# Fitting a helical minibinder to a molybdenum cofactor carrier

Binding to a protein surface means paying for the polar groups that lose their water. On this molybdenum cofactor carrier, the site is made of helices and loops where nonpolar side chains lie among charged ones and exposed backbone. The problem for an 85-residue minibinder was to cover the former while offering partners to the latter.

Target sequence: MIKKIVSGGQTGVDQAALLVATEMGIEIGGWCPKGGLDENGVNVLKQFPALKEATTSDPDERTKLNIRDSDGTLIIVPSWPLPERVKDGTKLTIEDADLQKKPRLIVSVDSQHEAVQRIKAWINENDIRVLNIGGPRESNSPGIHQKACALFRDLF

Starting binder sequence: SFRPKLKEFLAPMPYFYARALAIAQAGDEAALEALLAEMERHMREFLAGHPLTEDEKEEIRGRLRRIIRAIKKMYEAYDADRRRQ

Backbone model:
Amino acid sequence: MIKKIVSGGQTGVDQAALLVATEMGIEIGGWCPKGGLDENGVNVLKQFPALKEATTSDPDERTKLNIRDSDGTLIIVPSWPLPERVKDGTKLTIEDADLQKKPRLIVSVDSQHEAVQRIKAWINENDIRVLNIGGPRESNSPGIHQKACALFRDLF
Amino acid sequence: SFRPKLKEFLAPMPYFYARALAIAQAGDEAALEALLAEMERHMREFLAGHPLTEDEKEEIRGRLRRIIRAIKKMYEAYDADRRRQ
Repeated sequence: MIKKIVSGGQTGVDQAALLVATEMGIEIGGWCPKGGLDENGVNVLKQFPALKEATTSDPDERTKLNIRDSDGTLIIVPSWPLPERVKDGTKLTIEDADLQKKPRLIVSVDSQHEAVQRIKAWINENDIRVLNIGGPRESNSPGIHQKACALFRDLF
Repeated sequence: SFRPKLKEFLAPMPYFYARALAIAQAGDEAALEALLAEMERHMREFLAGHPLTEDEKEEIRGRLRRIIRAIKKMYEAYDADRRRQ
């Protein structure tokens, strides 16, 4: 049973996770970059007051903190193979999770039912209660926010 | 079944939340009240227009209540920030 969702607060997958967790009454949290701005200049600390600022504006710092403060990391991607604009952020998150020896799973939004079943099995196998969720920002994968919302509504 | 009905009810929530953000940034209390009334009307029309059990109706009410609370908290955060400036 997921107790808490943490995320970095960026557009796209991050904000989808936080919004849907709020809909479901699941506790939210996480670290956002210093300044608290998403790619559109919106202050995510005001949108999601449970978030905390990291010490730098480097997205990798807040990603490392969110991995540290969770039991496992779910990475949502738009498709297989990974689009070029998504590859670097995805690889960096995987590397950070592996360095911290935390479970991680990558799923595509393309097959919602199969993705939900894989995620539920993974959560159970790894006894994940605090789940970190990441994925591309909206500008790197237009439409990902809405697709991620649909996925998380089936998951949570 | 309930899950398709729930997805239908929740489909406009990102749109309501995006409008709420713009309202909070502008500090437009009257627009906030109108938005919350629109969201409650959406719920009332949905509950009247679908065959739902009492448990299902309470779940829909609960989800809307949590979203409205989040919107109000967001508005209050922007309002507090404006008072500091």

All structures and binding outcomes described here were computed, and none was measured. Each design was made from, and compared with, the best one so far, called the current lead.

## The contact face of helices 1 and 3

The starting binder met the target through its first and third helices. The first design combined Tyr17Phe + Arg66Asp. Tyr17, in helix 1, had rested against the target's Leu19 and hydrogen-bonded to the backbone of Gln47. Arg66, in helix 3, had bonded to the backbone of target Glu23 and lain against Met24 and Gly25.

Predicted affinity was essentially unchanged, and the lead was kept. Phe17 still touched Leu19 but had no hydroxyl for the hydrogen bond, while Asp66 made no lasting contact. Binder Leu10 moved from target Arg153 to Glu23, Leu6 reached Met24, and Arg3 bonded to the backbone of Phe156. These gains may have offset the losses.

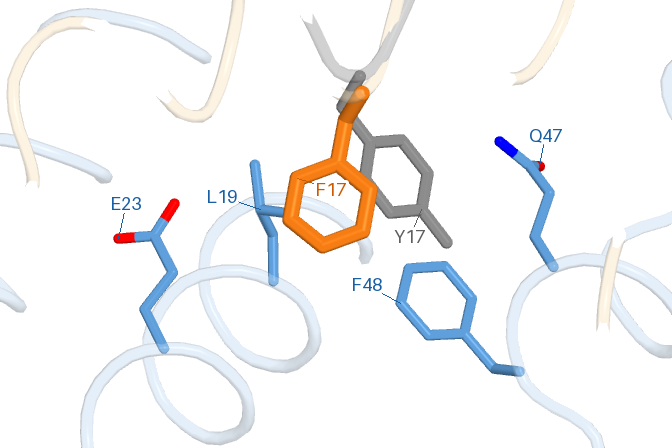
Tyr17Phe near target Leu19, Glu23, Gln47 and Phe48, with the old side chain in gray, the new one in orange and target residues in blue. Throughout, dashed lines are the polar contacts of just the one model drawn; some don't hold up in repeat predictions, and the text doesn't count them.

Tyr17Thr + Arg63Tyr replaced the same tyrosine along with a helix 3 arginine that leaned on target Met24. The calculation disfavored this pair and gave no reliable bound arrangement. A short, branched threonine probably could not cover Leu19 as a ring did, although this design alone could not separate the two mutations.

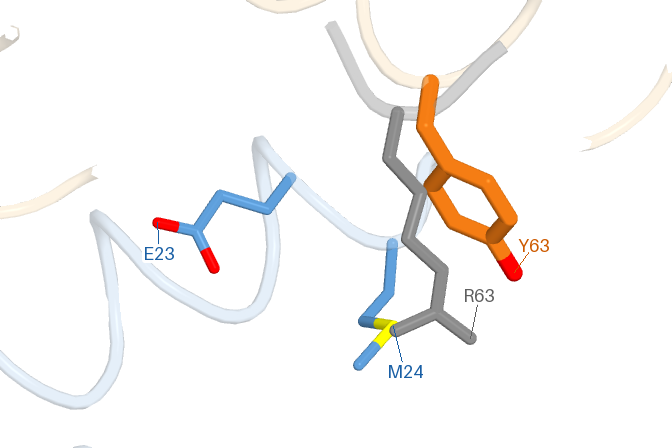
Arg63Tyr beside target Glu23 and Met24.

Ala77Gln lengthened a helix 3 side chain that sat against target Lys46. Predicted affinity fell, and the binder could not be placed with confidence. Alanine lets a helix approach its partner closely, so there may have been too little room for glutamine.

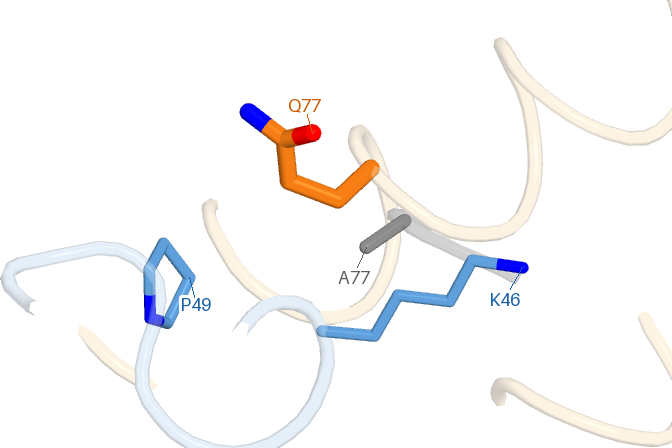
Ala77Gln with target Lys46 and Pro49.

One turn farther along, Asp81His replaced a residue that both packed against target Lys46 and formed a salt bridge with it. This design was also disfavored by the calculation, with no dependable model of the complex. A mostly neutral ring was plausibly a poorer neighbor for lysine than a carboxylate.

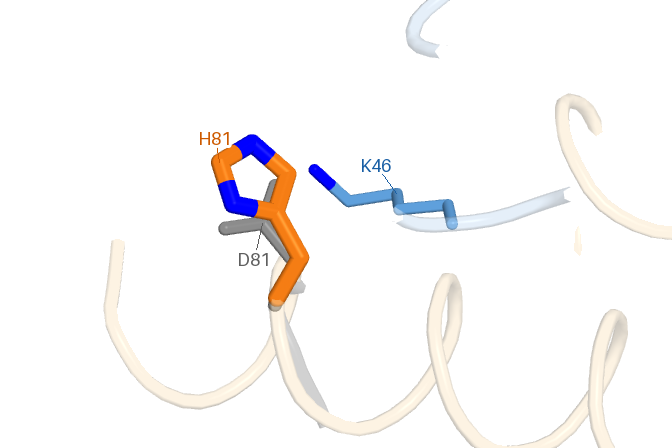
Asp81His near target Lys46, with the variant overlaid on the earlier design's pose.

In helix 1, Leu21Asp changed a side chain that touched target Val42 and Gln47. The result was a drop in predicted affinity and an uncertain binding position. Aspartate is shorter than leucine and costly to strip of water, which would suit it poorly to a place beside valine.

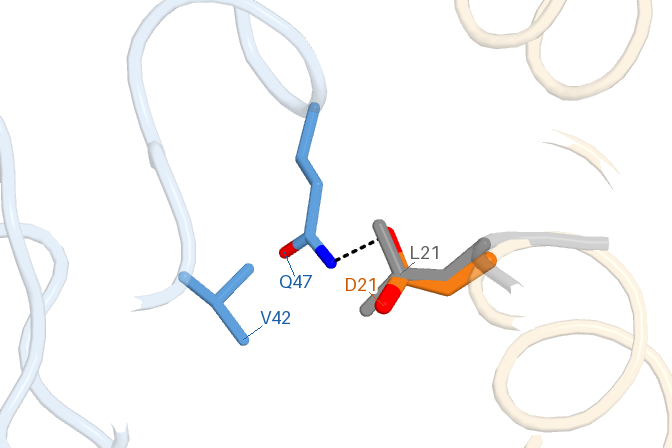
Leu21Asp facing target Val42 and Gln47.

Pro14Tyr put a large ring where a compact helix 1 residue had met target Leu19. The calculation disfavored it, and no convincing pose emerged. Tyrosine may have crowded the interface, or the loss of proline may have altered the shape of the helix.

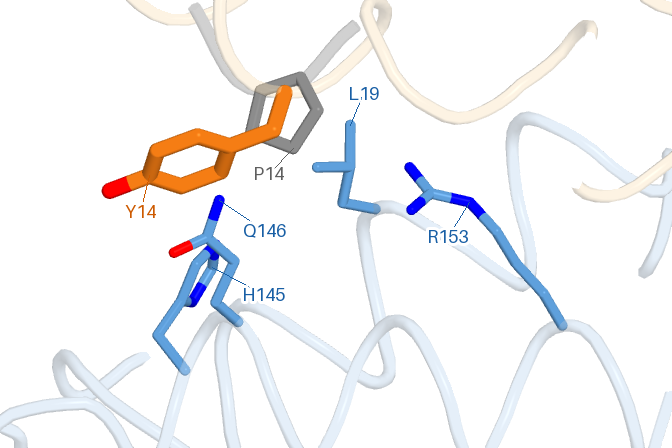
Pro14Tyr among target Leu19, His145, Gln146 and Arg153.

Arg63Tyr was next made alone, replacing the arginine that lay on target Met24. Predicted affinity held about level, so the starting binder remained the lead. Tyr63 touched both Glu23 and Met24, while binder Pro14 lost contact with Leu19 and Arg66 with Met24. This tolerance suggested that Tyr17Thr had been the liability in the earlier pair.

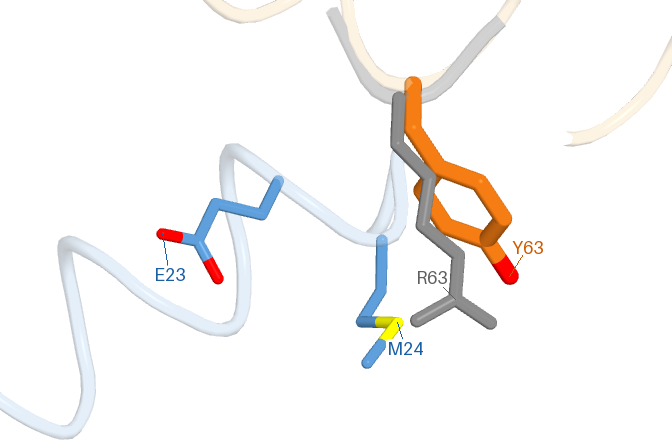
The single mutation Arg63Tyr next to target Glu23 and Met24.

## The end of helix 3 and target Lys46

Arg3His + Asp81Tyr altered opposite ends of the binder. Arg3 had hydrogen-bonded to the backbone of target Arg153, and Asp81 had paired with Lys46. Computed affinity declined, and the complex could not be modelled reliably. A ring at position 81 had again accompanied a decline, but the shorter reach of histidine at position 3 could also have contributed.

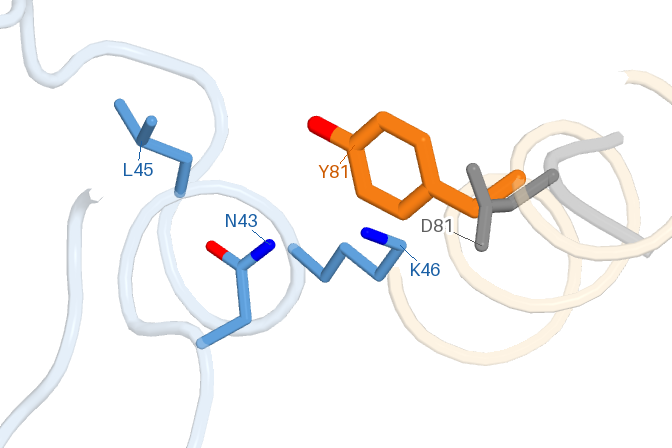
Asp81Tyr near target Asn43, Leu45 and Lys46, with the variant superimposed on the earlier design's pose.

Tyr78Phe + Asp81Glu removed a hydroxyl from one residue and added a methylene to the other. Both had packed against target Lys46, with Asp81 also supplying the salt bridge. Predicted affinity rose sharply, and this design became the current lead.

Phe78 and Glu81 both still touched Lys46, though the salt bridge was gone, and the binder shifted on the target. In helix 1, Leu10 left target Arg153 for Met24, Pro14 moved from Leu19 to Glu23, and Arg3 gained a hydrogen bond to the backbone of Phe156. The benefit may therefore have come from a better seating of the whole binder. Neither mutation was tested alone, so neither could be given the credit.

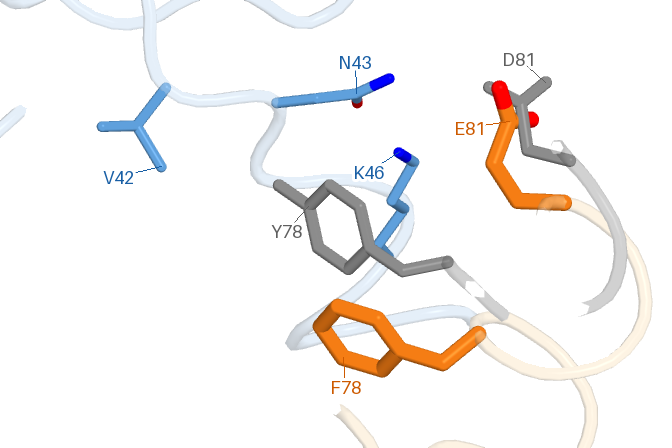
Tyr78Phe + Asp81Glu around target Lys46, with Val42 and Asn43 nearby.

## Helix 2 and the rim of the interface

Ala37Lys changed a helix 2 residue that had no steady contact with the target. The calculation favored it, and it was carried forward in a new lead. Lys37 made no steady contact either, so the interface did not explain the gain. An effect on the binder's own fold or charge was possible.

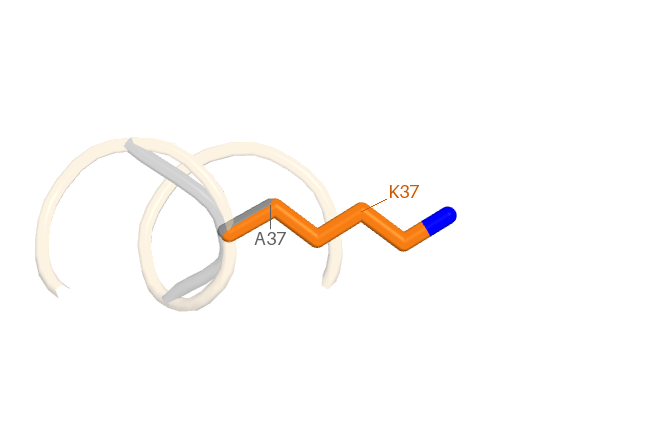
Ala37Lys, with no target residue close enough to be drawn.

Lys73Glu reversed the charge of a helix 3 residue that only grazed target Pro49. Predicted affinity rose again, and the mutation joined the lead. Glu73 remained just as marginal a contact, and binder Tyr17 lost its hydrogen bond to the backbone of Gln47, so the contacts offered no explanation. Removing a positive charge from the helix that faced target Lys46 may have eased repulsion.

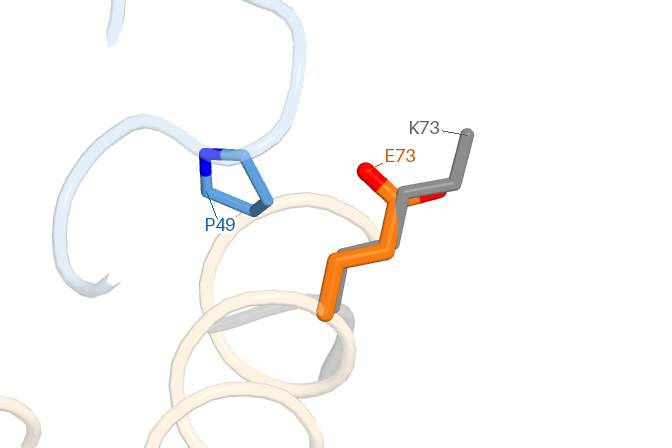
Lys73Glu beside target Pro49.

## Along the target surface from Met24 to Pro49

Arg63Tyr was then introduced into the current lead, where Arg63 hydrogen-bonded to the backbone of target Met24 and rested on Gly25. This time it was strongly disfavored by the calculation and was not kept. Tyr63 packed against Glu23 and Met24, as before, but did not replace the hydrogen bond. Binder Pro14 gained contact with Arg153, while Lys7 lost its bond to that residue's backbone, Tyr17 left Glu23, and Ile67 left Met24.

The same mutation had been neutral in the starting binder, where Arg63 only packed against the target. Its cost here probably reflected the bonding role that the arginine had since acquired.

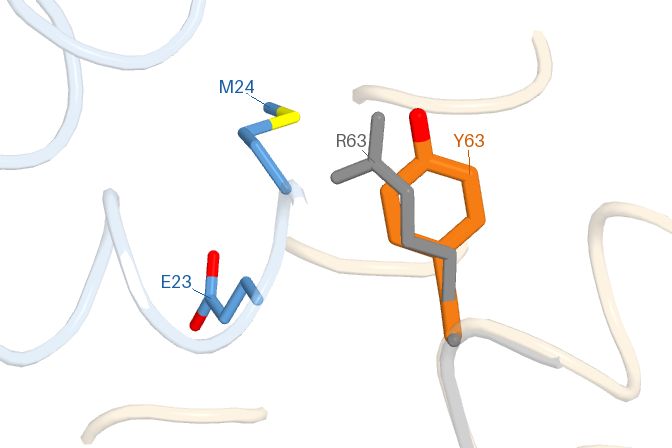
Arg63Tyr near target Glu23 and Met24, with the old binder overlaid on the new pose.

Arg69Leu replaced a helix 3 residue that formed a salt bridge with target Glu27. Predicted affinity fell steeply, and no trustworthy pose remained. Leucine has neither the charge nor the reach to pair with glutamate, so loss of the salt bridge was the likely cause.

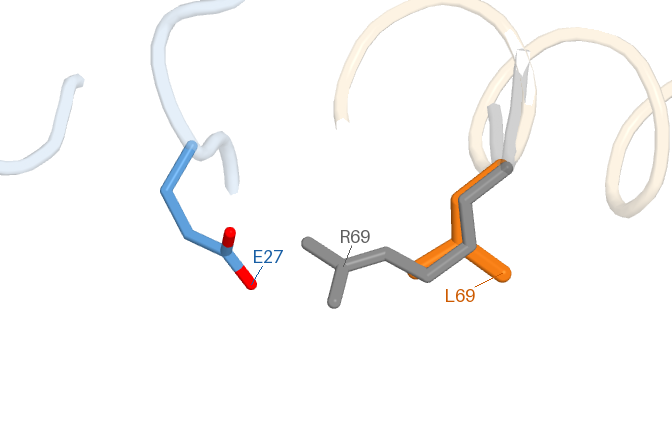
Arg69Leu opposite target Glu27, with the variant laid over the earlier design's pose.

Leu10Val shortened the helix 1 side chain that sat on target Met24. The calculation showed no clear preference, and the lead kept its leucine. Val10 still touched Met24, although binder Lys7 lost its hydrogen bond to the backbone of Arg153. Either aliphatic side chain apparently covered the methionine adequately.

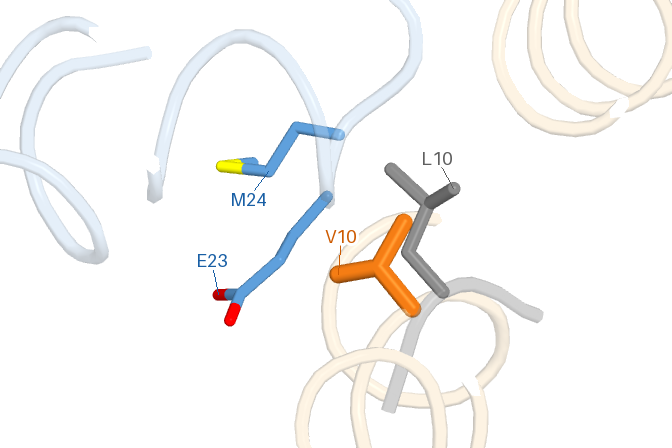
Leu10Val with target Glu23 and Met24.

Ala77Asp placed a carboxylate where alanine fitted against target Lys46 and Pro49. Predicted affinity dropped a long way, and the binder's position became uncertain. A neighboring lysine might seem to invite an acid, but aspartate, like glutamine earlier, was probably too large and polar for this close approach.

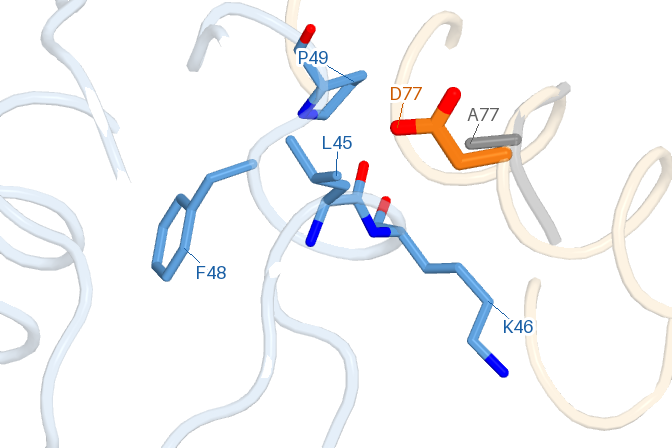
Ala77Asp among target Leu45, Lys46, Phe48 and Pro49, with the variant placed on the earlier design's pose.

## What the target asks of a binder

The best design overall carried Ala37Lys + Lys73Glu + Tyr78Phe + Asp81Glu. The calculation favored it strongly over the starting binder and modelled its interface with confidence.

Final binder sequence: SFRPKLKEFLAPMPYFYARALAIAQAGDEAALEALLKEMERHMREFLAGHPLTEDEKEEIRGRLRRIIRAIKEMYEAFDAERRRQ

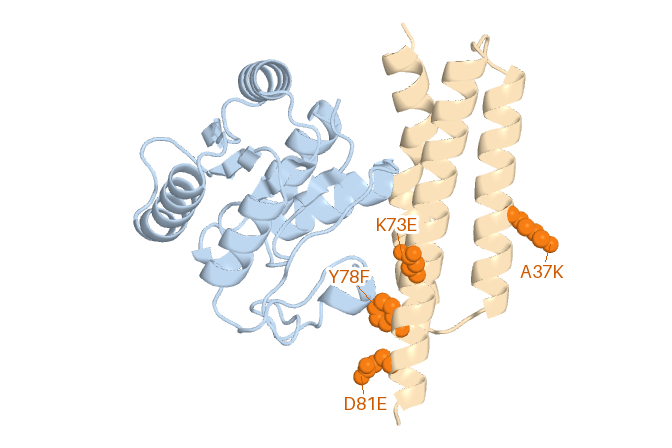
The whole final complex, with the target in pale blue, the binder in pale orange and the side chains that differ from the start as orange spheres.

Along binder helix 3, the predictions favored Arg63 for bonding to the backbone of target Met24 and Arg69 for pairing with Glu27. Near target Lys46, they favored a small Ala77 and the combination of Phe78 with Glu81, which needed no salt bridge. Ile67 and Met74 added packing but were never varied. Lys37 and Glu73 were also preferred, for reasons the contacts did not reveal.

Along helix 1, the predictions favored leucine or valine at position 10 against target Met24, a compact Pro14, an aromatic ring at position 17 over Leu19, and a nonpolar Leu21 beside Gln47. Binder Arg3 and Lys7 bonded to backbone at the target's C-terminal end.

The calculation weighed against larger polar residues at binder position 77, rings at 14 and 81, an acid at 21, and probably threonine at 17. In the final pose, it also strongly disfavored trading Arg63 for tyrosine or Arg69 for leucine.